# Mutations in a minibinder against a Nocardia cold shock domain-containing protein

The binder covered a face of the target formed by β-strands and adjoining loops, where exposed hydrophobic side chains lay among arginines and acidic residues. The target was a cold shock domain-containing protein from Nocardia, possibly a single domain of it. All structures and binding effects described here were computed, not measured.

Target sequence: MHAEGVRTAQGRIWRWNRKRATGIVMSTTDDQIWFGLDSLRGRNFDDINLGDAVEVEYEFAQQDSHSLRAVRITWIDN

Starting binder: QYSGLSREAKRMIRQREQALFRIARDAYDAFEREVRQNNIKDRQQIRQLRQEYMREPEKYFEDFDQFVDDLERQQQQ

Structure prediction before any mutation:
């Protein structure tokens, strides 16, 4: 993986599909960042709620309607 | 995702999803206004209130996700 392809943003969980383990992080700059199971790093699904504050590591992925894909999501406790 | 759906179905799904994002945005903004107007500082209280405001958008997304799943299953028959 190219190190230059990974960026970091802050945002909130804006969509959460529990059955598919997918969703959207909406960044503070209104970028929509798609995420899947592997970015959750084993987080309990019961601890994922719309509006949760997160830090997201993401990359450009030219696939479907989403060009930004999360690599890792870290919840911000506060 | 949506790989088994026609181009027209994908467009309709995206339009509906965008409408739900606006509903979620409006609910979140209402939550923030209440926190600000009432000077709420307790983190647990804020988290509880946020979940309360976002409950309706979560239900709409849940119904939407079920609708998409059903449509995909239909086309995969």
């Amino acid at each position: 993986m190219h190190a230059e392809g990974v960026r970091t943003a802050q945002g909130r969980i804006w969509r959460w599909n529990r059955k598919r383990a997918t969703g959207i992080v909406m960044s503070t700059t209104d970028d929509q960042i798609w995420f899947g199971l592997d970015s959750l790093r084993g987080r309990n699904f019961d601890d994922i709620n719309l509006g949760d504050a997160v830090e997201v590591e993401y990359e450009f992925a030219q696939q479907d309607s989403h060009s930004l894909r999360a690599v890792r999501i870290t919840w911000i406790d506060n | 995702q949506y790989s088994g759906l026609s181009r027209e179905a994908k467009r309709m799904i995206r339009q509906r999803e965008q409408a739900l994002f606006r509903i979620a945005r409006d609910a979140y903004d209402a939550f923030e206004r209440e926190v600000r107007q009432n000077n709420i500082k307790d983190r647990q209280q804020i988290r509880q209130l946020r979940q309360e405001y976002m409950r309706e958008p979560e239900k709409y997304f849940e119904d939407f996700d079920q609708f998409v799943d059903d449509l995909e299953r239909q086309q995969q028959q």

On the binder's first helix, E17, F21, R25 and Y28 faced the strand surface around target R12, W14 and R15. Its second helix ran past target L50 and ended in acidic residues that paired with target R20. Each variant was made from, and compared with, the working design, meaning the best sequence up to that point.

## R25E + Q51T

R25E + Q51T, when placed in the starting design, shifted predicted binding very unfavorably. Binder R25 had rested on target W14 and formed a salt bridge with target D30, while binder Q51 only grazed target N49. The variant could not be placed reliably. A glutamate facing D30 may have been repelled, although the two mutations were not separated.

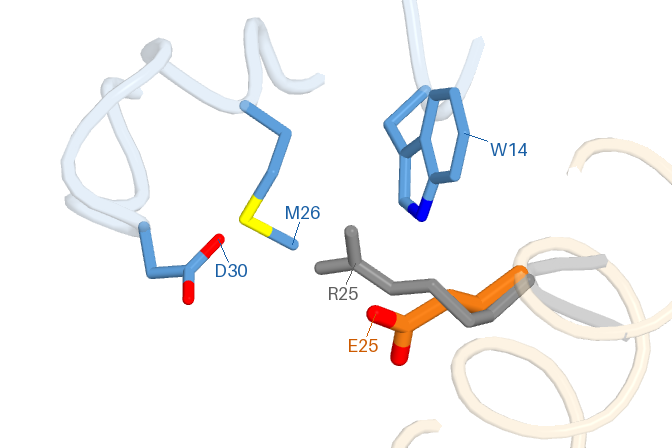
R25E overlaid on the earlier pose, with the old side chain in gray, the new one in orange, and target W14, M26 and D30 in blue. In every panel, a dashed line is a polar contact in that particular model; the discussion ignores those that don't recur across predictions.

## A24V

The A24V change seemed to help predicted binding greatly. Alanine, on the first helix, had scarcely reached target W14, whereas valine packed against it. The two extra methyl groups probably filled a gap beside the indole ring, outweighing the contacts lost between binder F61 and target L50 and between binder F64 and target R15. This variant became the working design.

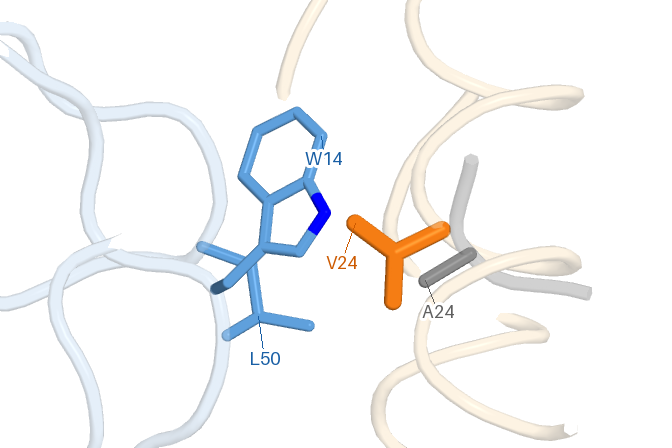
A24V beside target W14 and L50.

## E17K + V24M + Y28F + N39G

Per the model, E17K + V24M + Y28F + N39G probably lowered affinity sharply, and no dependable pose emerged. E17K reversed a charge paired with target R15, V24M lengthened the side chain against target W14, and Y28F removed the hydroxyl available to bond with target R12. Any of these could have contributed. Binder N39, in a loop, had made no lasting contact.

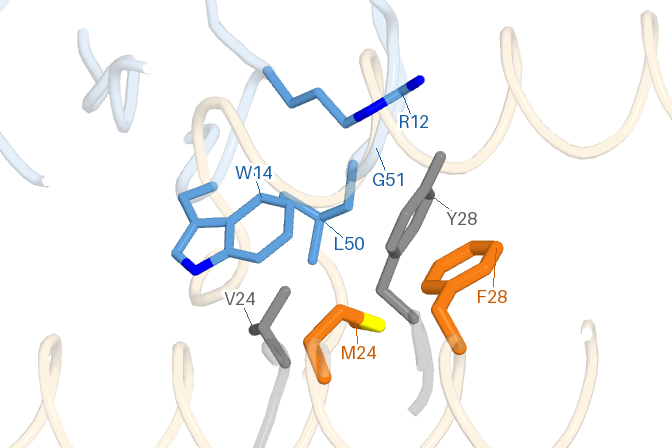
Y28F and V24M overlaid on the earlier pose, with target R12, W14, L50 and G51.

## E17V + F21W + R43E + R50L

In the prediction, E17V + F21W + R43E + R50L rendered the binder much less sticky toward the target, leaving its position unresolved. Binder E17, R43 and R50 had formed salt bridges with target R15, D77 and D52, respectively, which none of their replacements could make. Tryptophan may also have been too bulky for the site of binder F21, among target W14, R15, I24, M26 and Q32.

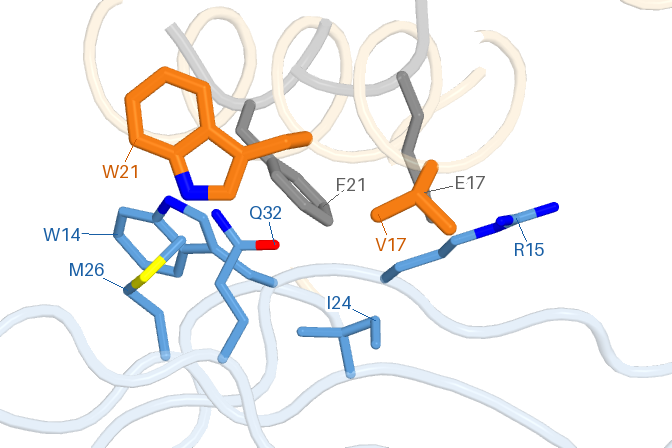
F21W and E17V overlaid on the earlier pose, with target W14, R15, I24, M26 and Q32.

## Q18T + R50N

The computed consequence of Q18T + R50N was greatly weakened binding. Binder Q18 had hydrogen-bonded to target Q32, and binder R50 had lain against target G51 while pairing with target D52. The shorter replacements may have fallen out of reach, but there was no trustworthy pose to confirm this.

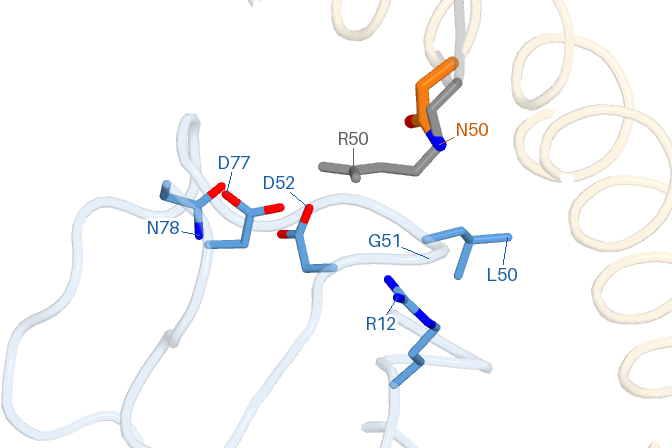
R50N overlaid on the earlier pose, with target residues including R12, G51 and D52.

## A27I + Q51R

In predicted binding, the A27I + Q51R variant was improved. On the second helix, arginine turned a marginal contact with target N49 into packing and a hydrogen bond, while binder position 27 stayed clear of the target. Arginine's reach was thus the likelier cause, though it was not tested alone.

Elsewhere, binder Q1, E17 and P57 gained contacts with target D64, H66 and L50, respectively, and binder Q66 lost its hydrogen bond to target K19. Both mutations were carried forward.

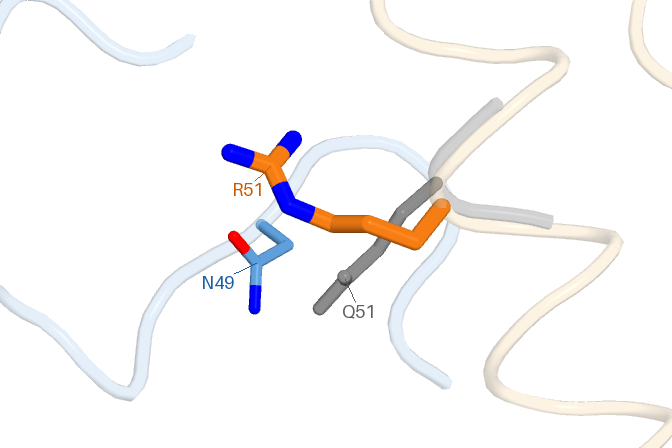
Q51R beside target N49.

## F21L + E58R + F64M + D65P

Introducing F21L + E58R + F64M + D65P shifted modelled binding unfavorably. The binder adopted a different pose, with L21 against target residues G42 to F45, away from the W14 patch. Binder R58 paired with target D38, and binder M64 and P65 lay against target K19. Proline removed the carboxylate that had engaged target R15 and N17 and may have distorted the second helix, but no single mutation could be blamed.

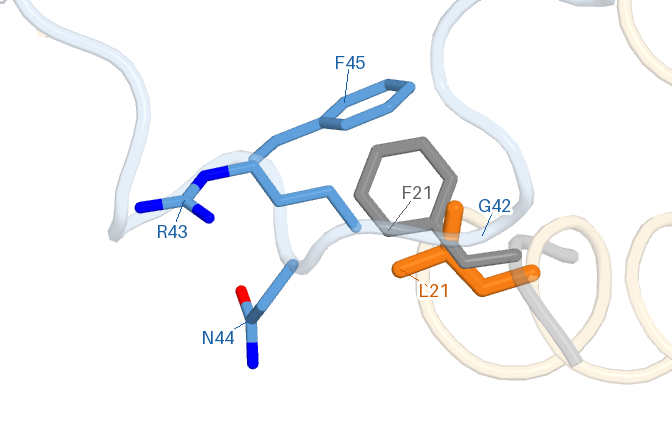
F21L with the old binder overlaid on the new pose, beside target G42, R43, N44 and F45.

## M54S + F61R

The M54S + F61R change seemed to hurt badly in the model, which found no convincing pose. Binder M54 had covered target L50, and binder F61 had lain along target R15. Losing the methionine's hydrophobic contact, placing a positive charge beside R15, or both could explain the result.

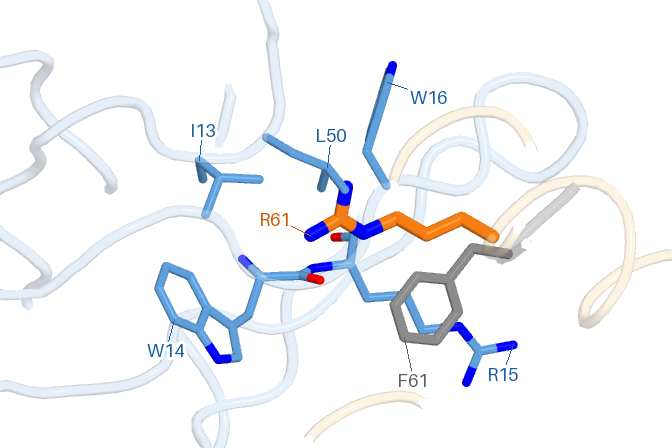
F61R overlaid on the earlier pose, with target I13, W14, R15, W16 and L50.

## Q15E

According to the model, Q15E probably did not alter affinity. Neither glutamine nor glutamate at this first-helix position made a persistent contact with the target, so the new charge presumably had little to act on. The mutation was not kept.

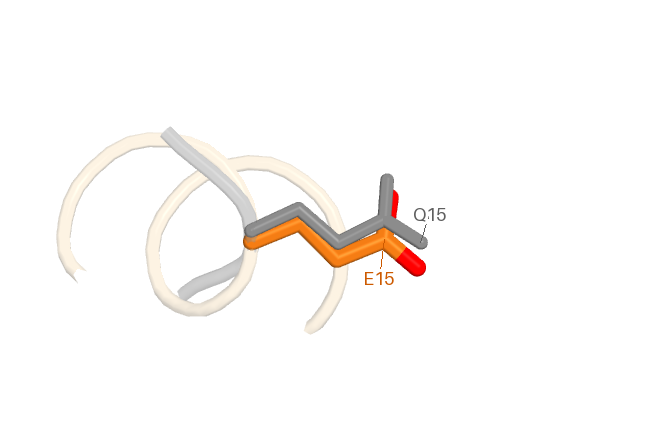
Q15E, with no target residue near enough to be drawn.

## R50N

R50N alone rendered the modelled binder far less sticky. Arginine had packed against target G51 despite the like charge of nearby target R12, whereas asparagine only brushed target L50 and G51. Binder E32 gained a salt bridge with R12, but binder Q1 and E17 lost their contacts with target D64 and H66. The long side chain may have helped to seat the binder, although the contacts did not fully explain so large a loss.

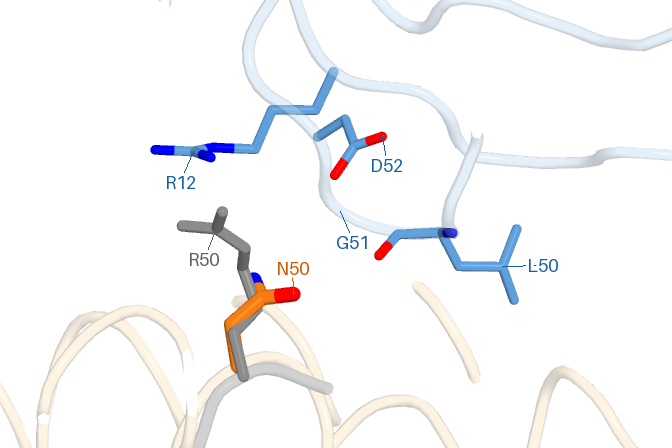
R50N beside target R12, L50, G51 and D52.

## E58D

The predicted consequence of E58D was weakened binding. Aspartate, one methylene shorter, retained both the charge and the packing against target L50. Only a backbone hydrogen bond from binder Q1 to target D64 disappeared, so the local contacts offered no clear explanation.

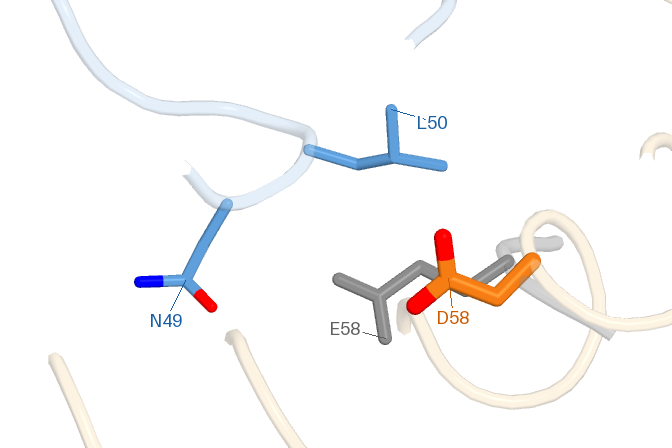
E58D beside target N49 and L50.

## F64I

In computed binding, the F64I variant was essentially unchanged. Isoleucine largely gave up the phenylalanine's contact with target R15. Binder E17 and F61 gained packing against target R15 and L50, respectively, while contacts with target D64 and H66 were lost. An aromatic ring appeared dispensable here, but the working design kept F64.

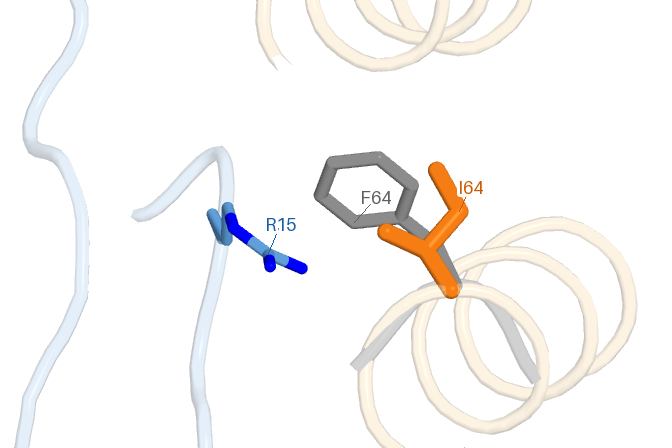
F64I beside target R15.

## R25K + Q44N + P57A + F61S

R25K + Q44N + P57A + F61S, when placed in the working design, shifted predicted binding favorably. Binder positions 25, 57 and 61 kept only glancing contacts where they had packed against target W14, L50 and R15, respectively, and position 44 remained off the interface. Salt bridges from binder R25 to target D30 and from binder D65 to target R15 were lost, as was the packing of binder R50 against target G51.

Binder L20 newly packed against R15, but the contacts did not readily explain the gain. Replacing a proline within the second helix may have helped it settle. All four mutations were carried forward.

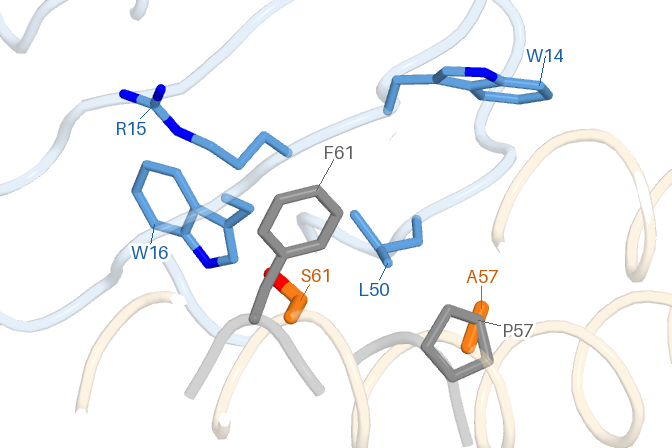
F61S and P57A beside target W14, R15, W16 and L50.

## V24A + Y28F

The V24A + Y28F change seemed to hurt predicted binding severely. Alanine hardly reached target W14, and binder F28 kept its packing against target R12 but lost the hydrogen bond to it and the contact with W14. Binder D65 regained its salt bridge with target R15. Given the earlier benefit of A24V alone, uncovering W14 was the likely cause of the decline.

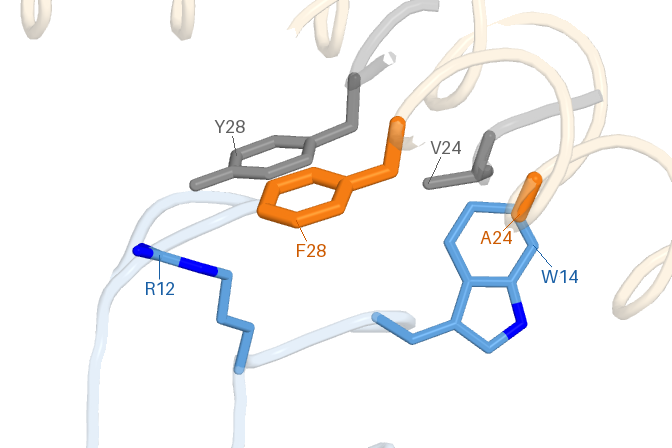
Y28F and V24A beside target R12 and W14.

## F21A

Per the model, F21A probably lowered affinity. The phenyl ring had spanned target W14, R15, I24, M26 and Q32, whereas alanine only skimmed W14. Contacts with target D64 and H66 also vanished. New ones from binder E17, R50 and E58 apparently could not make up for the vacated patch.

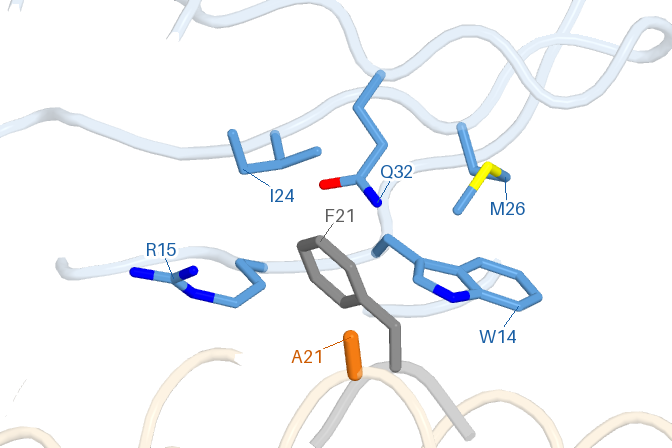
F21A beside target W14, R15, I24, M26 and Q32.

## F21Q

F21Q was predicted to make the binder much less sticky. Glutamine formed a hydrogen bond with target Q32 but reproduced none of the ring's packing, and the contacts with target D64 and H66 were again lost. A polar amide may have suited this largely hydrophobic patch even less than a small methyl group did.

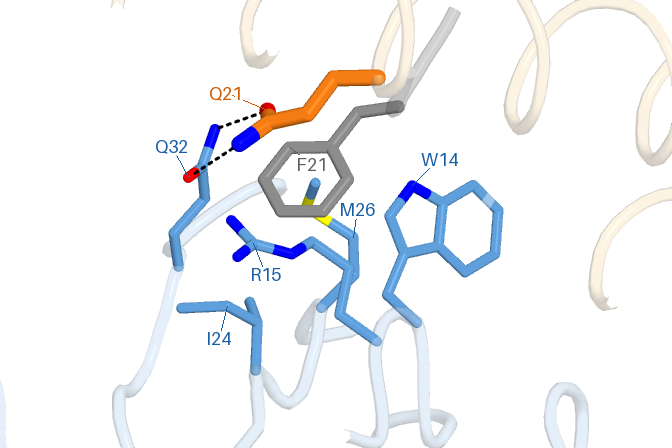
F21Q beside target W14, R15, I24, M26 and Q32.

## F21A + Y28F

The modelled consequence of F21A + Y28F was weakened binding. Binder A21 made only faint contact with target W14, M26 and Q32. Binder F28 still lay against target R12 and W14, without the hydrogen bond. The decline resembled that of F21A alone, suggesting that the missing ring mattered more than the missing hydroxyl.

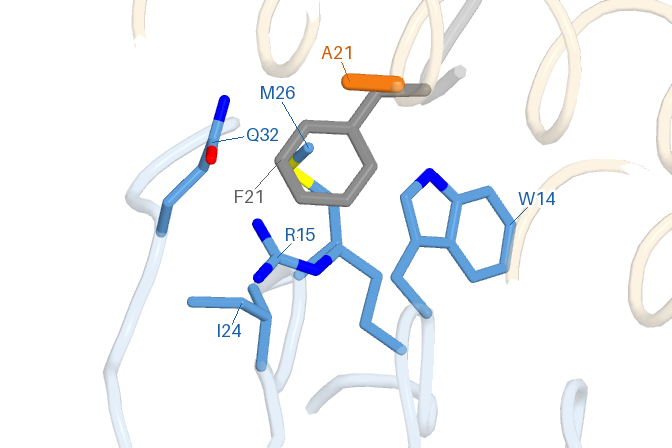
F21A in the double variant, beside target W14, R15, I24, M26 and Q32.

## A57E + F64D

In predicted binding, the A57E + F64D variant was severely impaired, with no reliable pose. Binder A57 had sat at the edge of target L50, and binder F64 had rested against target R15. Although aspartate can pair with arginine, carboxylates were perhaps too costly to bury against the leucine and the arginine's aliphatic stem. Their separate effects were unknown.

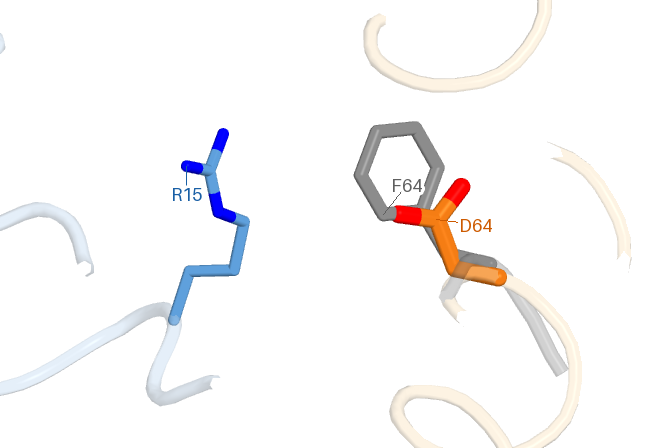
F64D overlaid on the earlier pose, with target R15.

## A24V + R25K + A27I + Q44N + Q51R + P57A + F61S

The best design overall carried these mutations. It had a confidently modelled interface and was predicted to bind far better than the starting binder.

Final binder: QYSGLSREAKRMIRQREQALFRIVKDIYDAFEREVRQNNIKDRNQIRQLRREYMREAEKYSEDFDQFVDDLERQQQQ

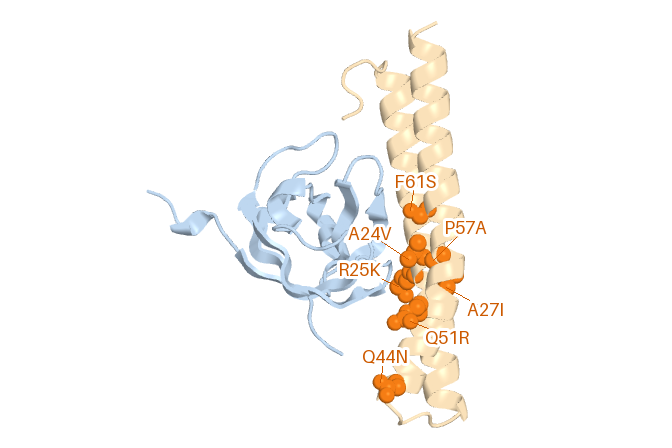
The whole final complex, with the target in pale blue, the binder in pale orange, and side chains that differ from the start as orange spheres.

The predictions favored close hydrophobic cover of target W14 and its neighbors. The clearest evidence was for phenylalanine at binder position 21 and valine at 24, alongside which Y28 reached target R12 and W14. On the second helix, they preferred arginine to asparagine at 50 and glutamate to aspartate at 58, and accepted either phenylalanine or isoleucine at 64. Other contacts were not tested individually: binder M54 covered target L50 and G51, binder E17 paired with target R15, binder Q18 and D65 hydrogen-bonded to target Q32 and N17, and binder D69 and E72 paired with target R20.

The predictions disfavored a small or polar residue at binder position 21 and alanine at 24. Less certainly, because the mutations came in groups, they also argued against reversing the charges that faced target R15 and D30, adding charges at binder positions 57, 61 and 64, and placing proline in the second helix.